# Fitting a nanobody to a cyanovirin-N family protein

How do you bind a surface rich in aspartate and glutamate? Charged groups are comfortable in water, so a binder must repay any it buries with new polar partners, while finding enough nonpolar surface to fit against. Our target, a fungal cyanovirin-N family protein from leotiomyceta, poses this problem to a nanobody.

Target sequence: MTFYHTAEDIHIDDGHVLKARLQKADGEWEDAEIDLNNHIGNDNGNFVWDGENFSESAEDIHFALEGDGDVPVLRATLMDVEGNGQARDLNLGERISNQDGSFCYGEHSHSGID

Starting nanobody: QVKLEESGGGSVQAGGSLRLSCAASGHTFRIHPTGWFRQVPGKEREGVARISGSGRYTWYADSVRDRFTISQDNAKNTVYLQMNSLKLEDTAIYYCTLLGVRDRSSSKLVNVWGQGTQVTVSS

This is the structural model for those sequences.
């Protein structure tokens, strides 16, 4: 389950800071942020997890909801080694989750049942 | 500000080899594609070789493929261009370039250029 179901007002600041209000286990809401430049890189025009500073070689960076509103997607145009921009998306739910009102970076759940 | 310094240029006879180096300050090569361009006076700059920030992906111009090798040393924050089997046509000013660096004021990608190093190949 991605963080979307327990998040409101999801957006990207400065091209690399994911921000939202996240719901805690007690039902209260909290402002949260995570710097995607600490976790996402650009390798030859492709997003890579466990990388860094993707925004430094990217344009048109934004957040979008895909699928039935369940897929939190990072979109950007990434520079490749040929000097071309490549439009890409990355499912943020793969590695980012809500842990009691805070963003958590790591492995996503394998079960898919909450 | 990012600064790029090239070294290793000089004169060599045809068939010889040279190794160019590019060191960056204020930037880590791990996060941007890096490349070499060259320019013969009176002509436009042309791309020579490029390497991705991870070092896993490379590109070479057809005129230098199999003779030139681009590589990086992350510990030294340095990119190299090994030039073997040099030809008269390789005589040019060689520039180290960071490709597609985000310009904070415009949010557009721009290239950052070094000062250049002369390579002269003689018969």
């Amino acid at each position: 389950m991605t963080f979307y179901h327990t998040a409101e007002d999801i957006h990207i600041d400065d091209g690399h800071v994911l921000k939202a209000r996240l719901q805690k286990a007690d039902g209260e809401w909290e402002d949260a942020e995570i710097d995607l430049n600490n976790h996402i890189g650009n390798d030859n025009g492709n997003f890579v997890w466990d990388g860094e500073n993707f925004s430094e070689s990217a344009e048109d960076i934004h957040f979008a909801l895909e699928g039935d509103g369940d897929v939190p997607v990072l979109r950007a145009t990434l520079m490749d080694v040929e000097g071309n921009g490549q439009a890409r998306d990355l499912n943020l739910g793969e590695r980012i989750s809500n842990q009691d009102g805070s963003f958590c970076y790591g492995e996503h759940s394998h079960s898919g049942i909450d | 500000q990012v600064k790029l310094e090239e070294s290793g240029g000089g004169s060599v006879q045809a068939g010889g080899s040279l190794r160019l180096s590019c060191a960056a300050s204020g930037h880590t090569f791990r996060i941007h594609p890096t490349g070499w361009f060259r320019q013969v006076p009176g002509k436009e700059r042309e791309g020579v070789a490029r390497i991705s920030g991870s070092g896993r992906y490379t590109w070479y111009a057809d005129s230098v493929r199999d003779r030139f090798t681009i590589s990086q040393d992350n510990a030294k924050n340095t990119v190299y261009l090994q030039m073997n089997s040099l030809k008269l046509e390789d005589t040019a000013i060689y520039y180290c370039t960071l490709l597609g660096v985000r310009d904070r004021s415009s949010s557009k990608l721009v290239n950052v250029w070094g000062q250049g190093t002369q390579v002269t190949v003689s018969s």

Every structure here is modelled, and the effect of each swap is inferred from the modelled interface rather than measured. Residues are numbered sequentially along each chain, not by an antibody scheme. Each trial is compared with the reference, the best design so far. At first this is the starting nanobody, which has no reliable predicted placement on the target.

## Across the binder's three loops

How would you characterise the effect of H32->R in CDR1? Predicted binding is impaired. Arginine might seem a natural partner for an acidic protein, but neither version settles on the target, so no contacts explain the drop. H32 stays.

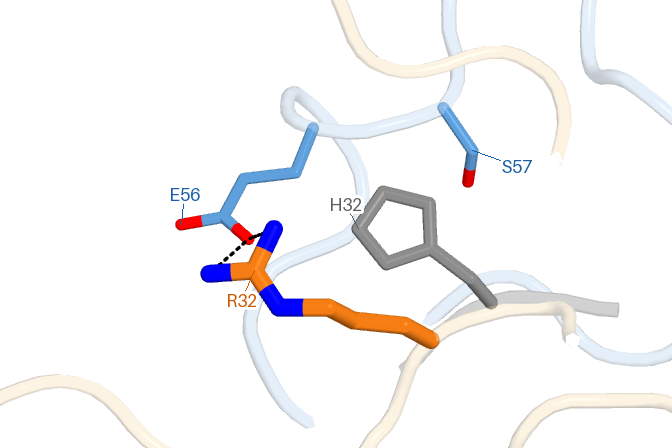
H32->R near target E56 and S57, with the old side chain gray, the new one orange and target residues blue. Only one of the repeated predictions is pictured each time, with dashes for its possible hydrogen bonds; the text counts only contacts that most of the models share.

If we swap in G100->D and L109->A, both in CDR3, does the binder hold on differently? Yes, its predicted hold weakens. The pair adds a negative charge and trims a nonpolar side chain, but with the placement still uncertain we cannot say which matters. Neither is kept.

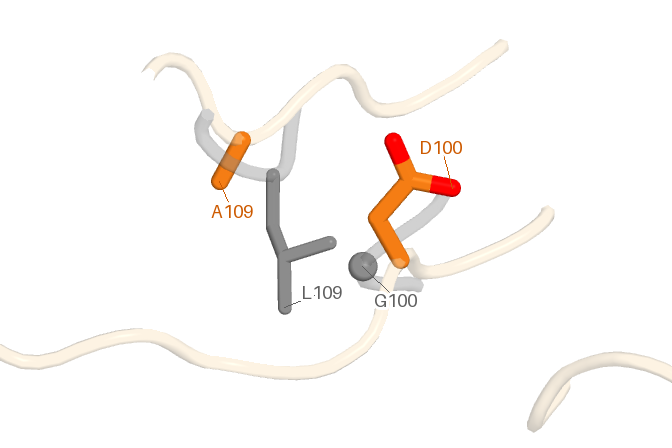
G100->D and L109->A, with no target residue near enough to draw.

Would you say R50->N in CDR2 weakens or strengthens the grip? It strengthens the predicted grip, and a definite pose emerges. The binder's N50 rests against target V81 and hydrogen-bonds to its backbone. A short, neutral amide probably fits beside this valine better than a long, charged arginine. This design becomes the reference.

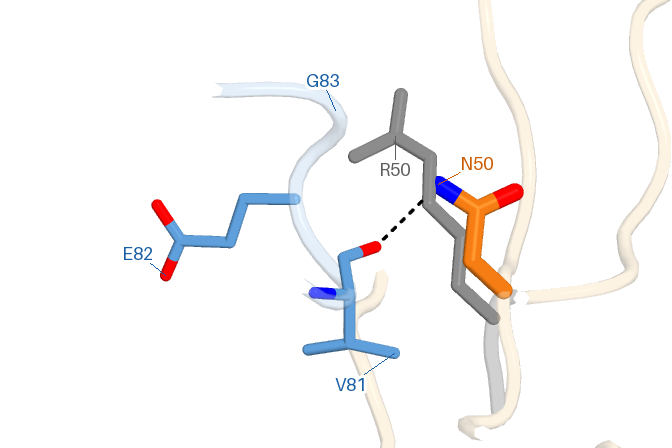
R50->N beside target V81, E82 and G83.

Does pairing Y57->L in CDR2 with L109->Y in CDR3 weaken the interaction? Yes, the predicted loss is large. In the reference, binder Y57 lies against target D43, N44 and V81. Binder L109 lies against target S57, A58, E59 and M79, with its backbone hydrogen-bonded to E59. The variant has no dependable pose, and this trial cannot divide the blame. Both swaps are dropped.

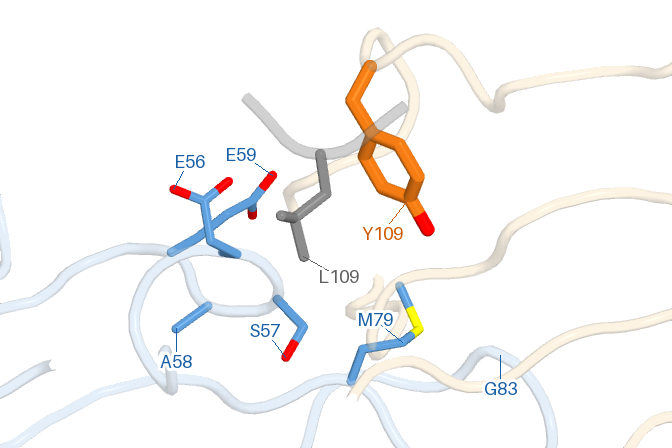
L109->Y among target E56, S57, A58, E59, M79 and G83.

What do you make of H27->N in CDR1 together with S52->T in CDR2? Predicted binding is essentially unchanged. Binder position 27 makes no lasting contact either way. At binder position 52, serine touches target V81, and threonine, with its extra methyl group, also reaches N44. That added contact brings no clear benefit, so the reference stands.

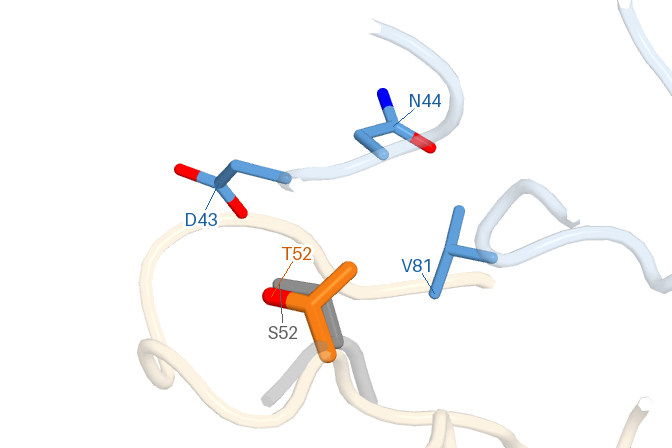
S52->T beside target D43, N44 and V81.

## CDR3 and its neighbours

If we swap in V101->R in CDR3, does the hold change? Yes, the binder is predicted to hold on better. Its valine only grazed target E56, in a short helix, whereas arginine forms a salt bridge with it. Length and positive charge plausibly turn a near miss into a useful pairing. R101 joins N50 in the reference.

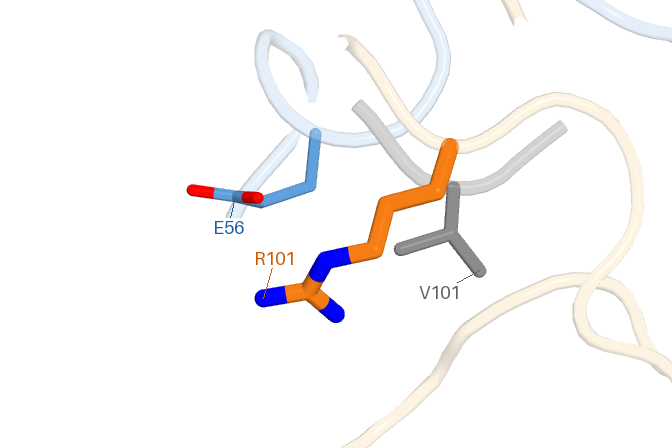
V101->R beside target E56.

Is the grip stronger or weaker with G100->L next door? It is predicted to be much weaker. The binder's glycine sat lightly against target E56, S57 and M79, and leucine finds no stable contact. Binder R101 also loses its salt bridge, and binder R102 leaves target I61. In this setting, the loop may be unable to house a side chain here without rearranging. The swap is set aside.

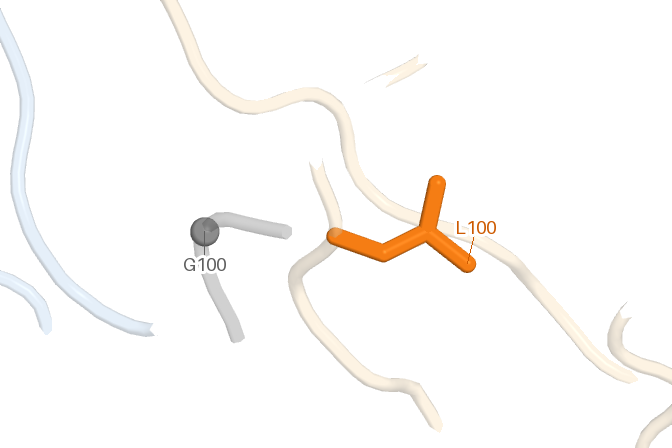
G100->L, with no target residue near enough to draw.

Does L109->Y on its own weaken the interaction? Yes, greatly, in the prediction. The binder's tyrosine still touches target A58, E59 and M79, and even hydrogen-bonds to the backbone of T77 and M79. But it gives up the contact with target S57 and the backbone bond to E59. New hydrogen bonds apparently cannot make up for leucine's fit, so L109 stays.

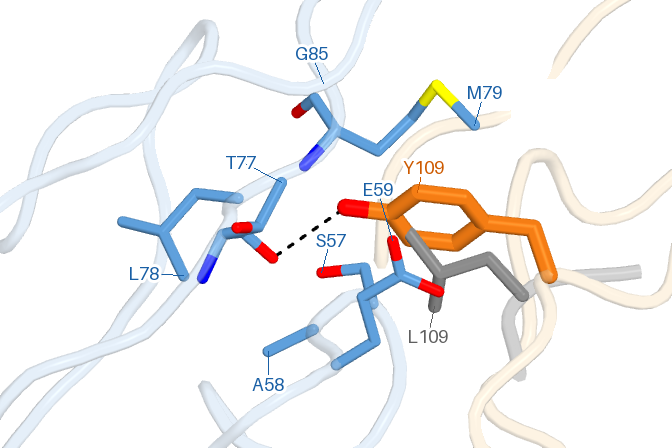
L109->Y among target S57, A58, E59, T77 and M79.

How would you describe the effect of L99->Y in CDR3? Predicted binding is severely impaired. The binder's leucine only brushes target M79 and V81, yet with tyrosine the complex has no reliable arrangement. A light contact need not mean spare room: the ring may crowd the interface or disturb the loop. L99 is retained.

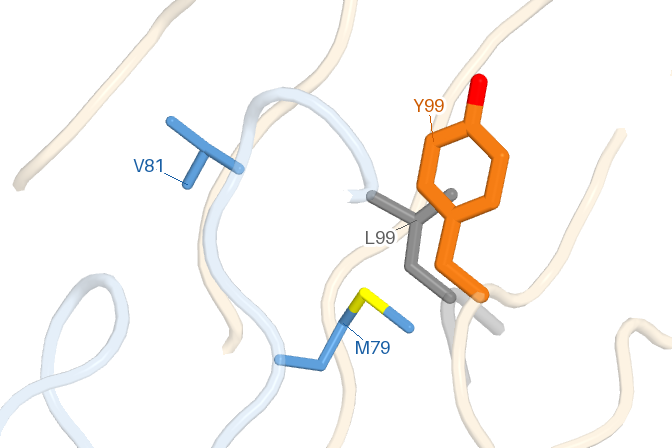
L99->Y near target M79 and V81.

If we swap in P33->T in CDR1 along with G100->L, does the binder hold on differently? Yes, its predicted hold is far better. Binder P33 lay against target S57, while T33 lies against V81, and binder L100 now settles onto target M79 and G83. Binder R102 trades its contact with target I61 for hydrogen bonds to the backbone of S55 and A58. The gain comes despite losing the R101 salt bridge and L109's backbone bond.

The same leucine was harmful alone, so replacing the rigid proline may let the loops arrange themselves to accommodate it. Threonine is not tested alone, and the credit belongs to the pair. Both enter the reference.

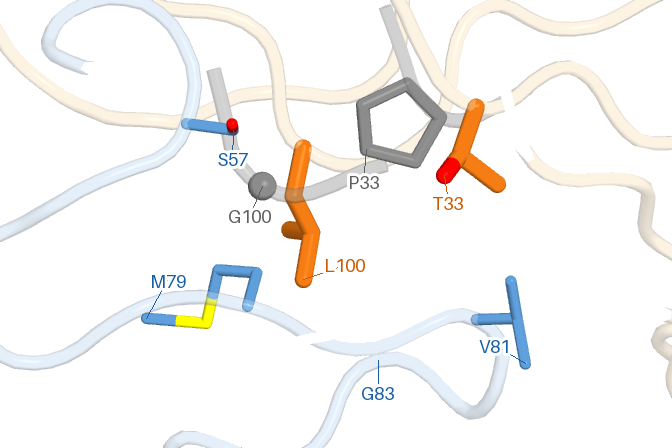
P33->T and G100->L with target S57, M79, V81 and G83.

Would you expect L109->F to weaken or strengthen the grip? It sharply weakens the predicted grip. Of the binder leucine's partners, target S57, A58, E59 and M79, phenylalanine keeps only M79, and the pose shifts. Binder H32 moves from target S57 to E56, and binder W59 reaches target V81, but binder L100 loses M79 and G83. Since tyrosine and phenylalanine both fare badly, the trouble is probably the bulky, flat ring rather than a hydroxyl. Leucine stays.

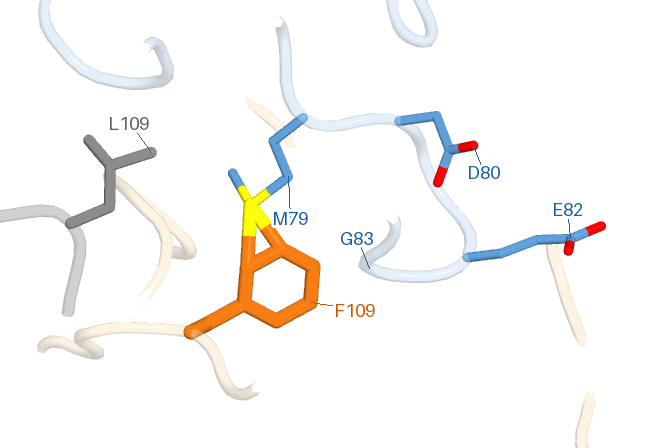
L109->F with target M79, D80, E82 and G83.

## CDR1 and CDR2 along the target's surface

Does R56->I in CDR2 weaken the interaction? No, the prediction is essentially unaffected. The binder's arginine forms a salt bridge with target D43, while isoleucine has no settled contact. Binder S52 gains a hydrogen bond to D43, which might compensate, or the bridge may simply be worth little. With no gain, the reference is unchanged.

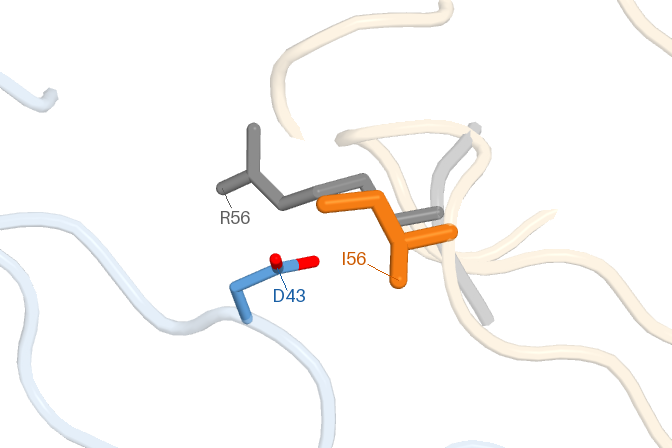
R56->I beside target D43.

How would you characterise F29->I in CDR1 combined with R56->I? Predicted binding is about the same. Binder position 29 has no consistent contact with either side chain. Again the bridge to target D43 disappears and binder S52 bonds to that aspartate instead. Neither swap is adopted.

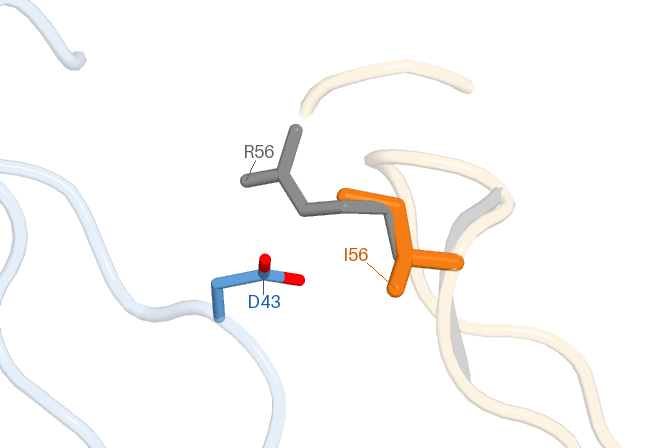
R56->I, from the pairing with F29->I, beside target D43.

If we swap in T28->S in CDR1 with R56->I, is the hold any different? Not really, according to the prediction. Binder position 28 stays clear of the target, and the bridge to target D43 is lost, this time without a new bond from binder S52. That suggests the bridge is dispensable even without a substitute. The reference stands.

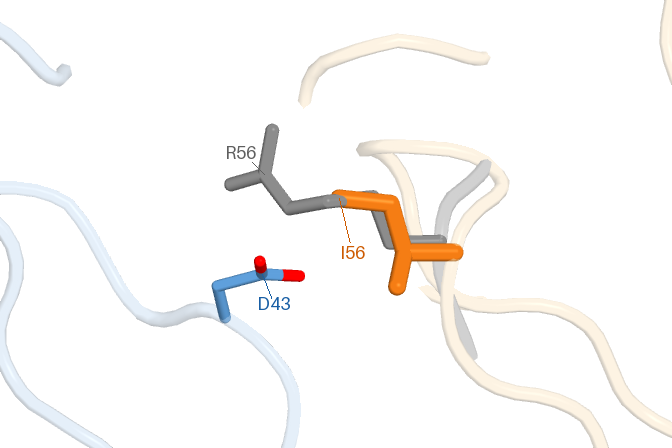
R56->I, from the pairing with T28->S, beside target D43.

Does F29->I by itself loosen or tighten the grip? Neither, as the predicted grip is essentially unchanged. The binder's ring and its branched replacement both lack a steady target partner, which likely explains the indifference. F29 remains.

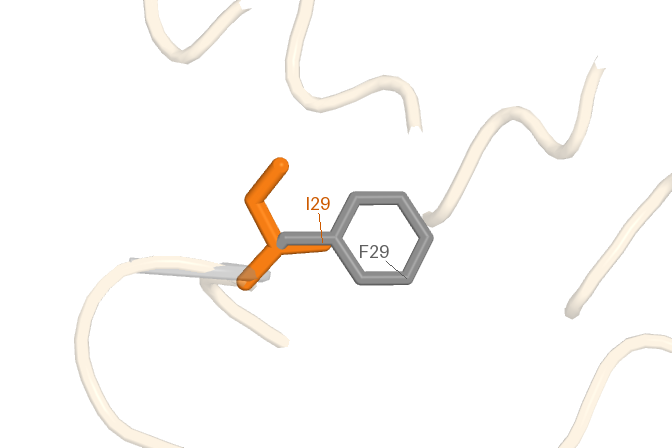
F29->I, with no target residue near enough to draw.

Does R30->S in CDR1 weaken the interaction? Yes, it is predicted to weaken it greatly. The binder's arginine forms a salt bridge with E52 in a target loop, and the short, uncharged serine makes no lasting contact. Binder S52 gains its bond to target D43, without rescuing the design. Compare R56: two salt bridges can look alike yet appear to carry very different loads. R30 is kept.

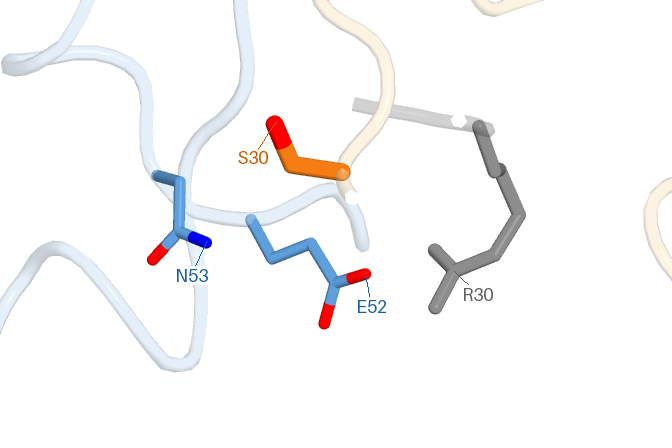
R30->S near target E52 and N53.

What is the effect of Y57->L alone, in CDR2? Predicted binding is badly impaired. The binder's tyrosine spans target D43, N44 and V81, and with leucine no trustworthy pose remains. A broad ring with a polar tip probably suits this mixed polar and nonpolar patch better than a smaller, purely greasy side chain. Y57 stays.

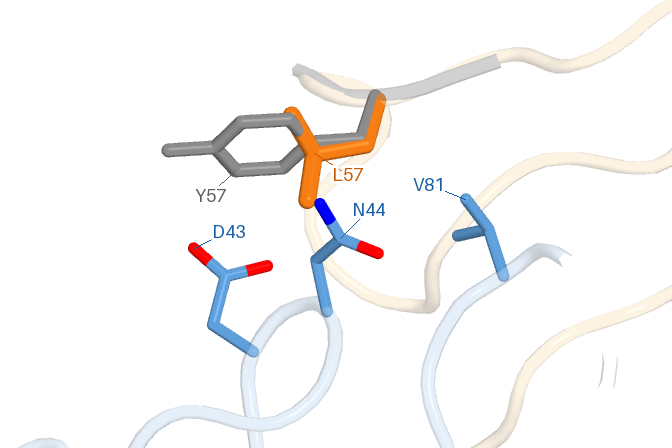
Y57->L with target D43, N44 and V81.

If we swap in only T28->S, does the binder hold on differently? No, its predicted hold is much as before. Neither side chain engages the target steadily, so the lost methyl group seems to matter little. The reference keeps T28.

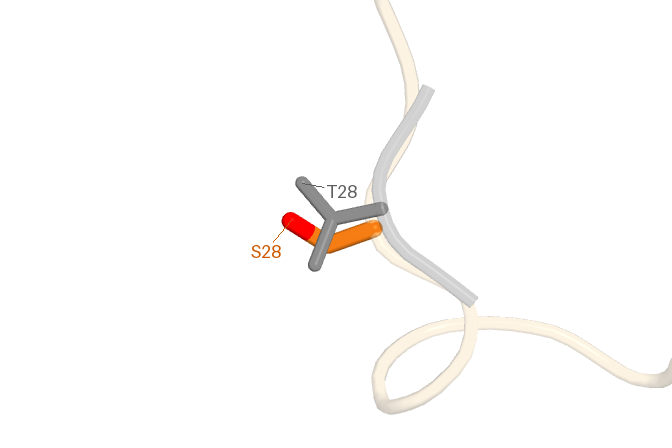
T28->S, with no target residue near enough to draw.

## The whole interface

The best design carries P33->T, R50->N, G100->L and V101->R. Its predicted binding is far better than the start's, and its interface is modelled with confidence.

Final nanobody: QVKLEESGGGSVQAGGSLRLSCAASGHTFRIHTTGWFRQVPGKEREGVANISGSGRYTWYADSVRDRFTISQDNAKNTVYLQMNSLKLEDTAIYYCTLLLRRDRSSSKLVNVWGQGTQVTVSS

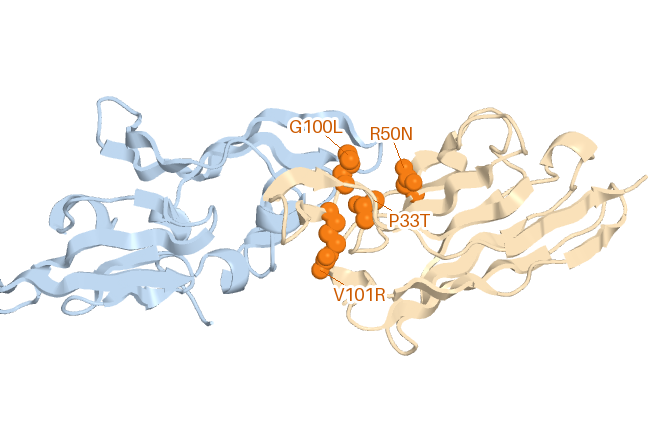
The final complex, with the target pale blue, the binder pale orange and side chains that differ from the start as orange spheres.

So what does this target want? The predictions favor a close fit around its M79 and V81. Target V81 receives the binder's short, polar N50 and T33 and its aromatic Y57, with W59 alongside on target E82. Target M79 takes the binder's leucines at 100 and 109, though L100 is favored only in company with T33.

Around that patch, the predictions favor well-placed polar partners, above all binder R30 against target E52. Binder R102 hydrogen-bonds to the target backbone from S55 to A58, though no swap tests it. Binder R101 helped when introduced, but its salt bridge is absent from the final model. Binder positions 27 to 29 and 56 tolerate the swaps tried.

The changes to avoid in the binder, as predicted, are aromatic rings at 109, tyrosine at 99, leucine at 57, serine at 30 and leucine at 100 while P33 remains. Nor do the predictions favor positive charge for its own sake: arginine fares worse than histidine at 32 and asparagine at 50, so even on this acidic target a charge seems to help only where it fits and reaches a partner.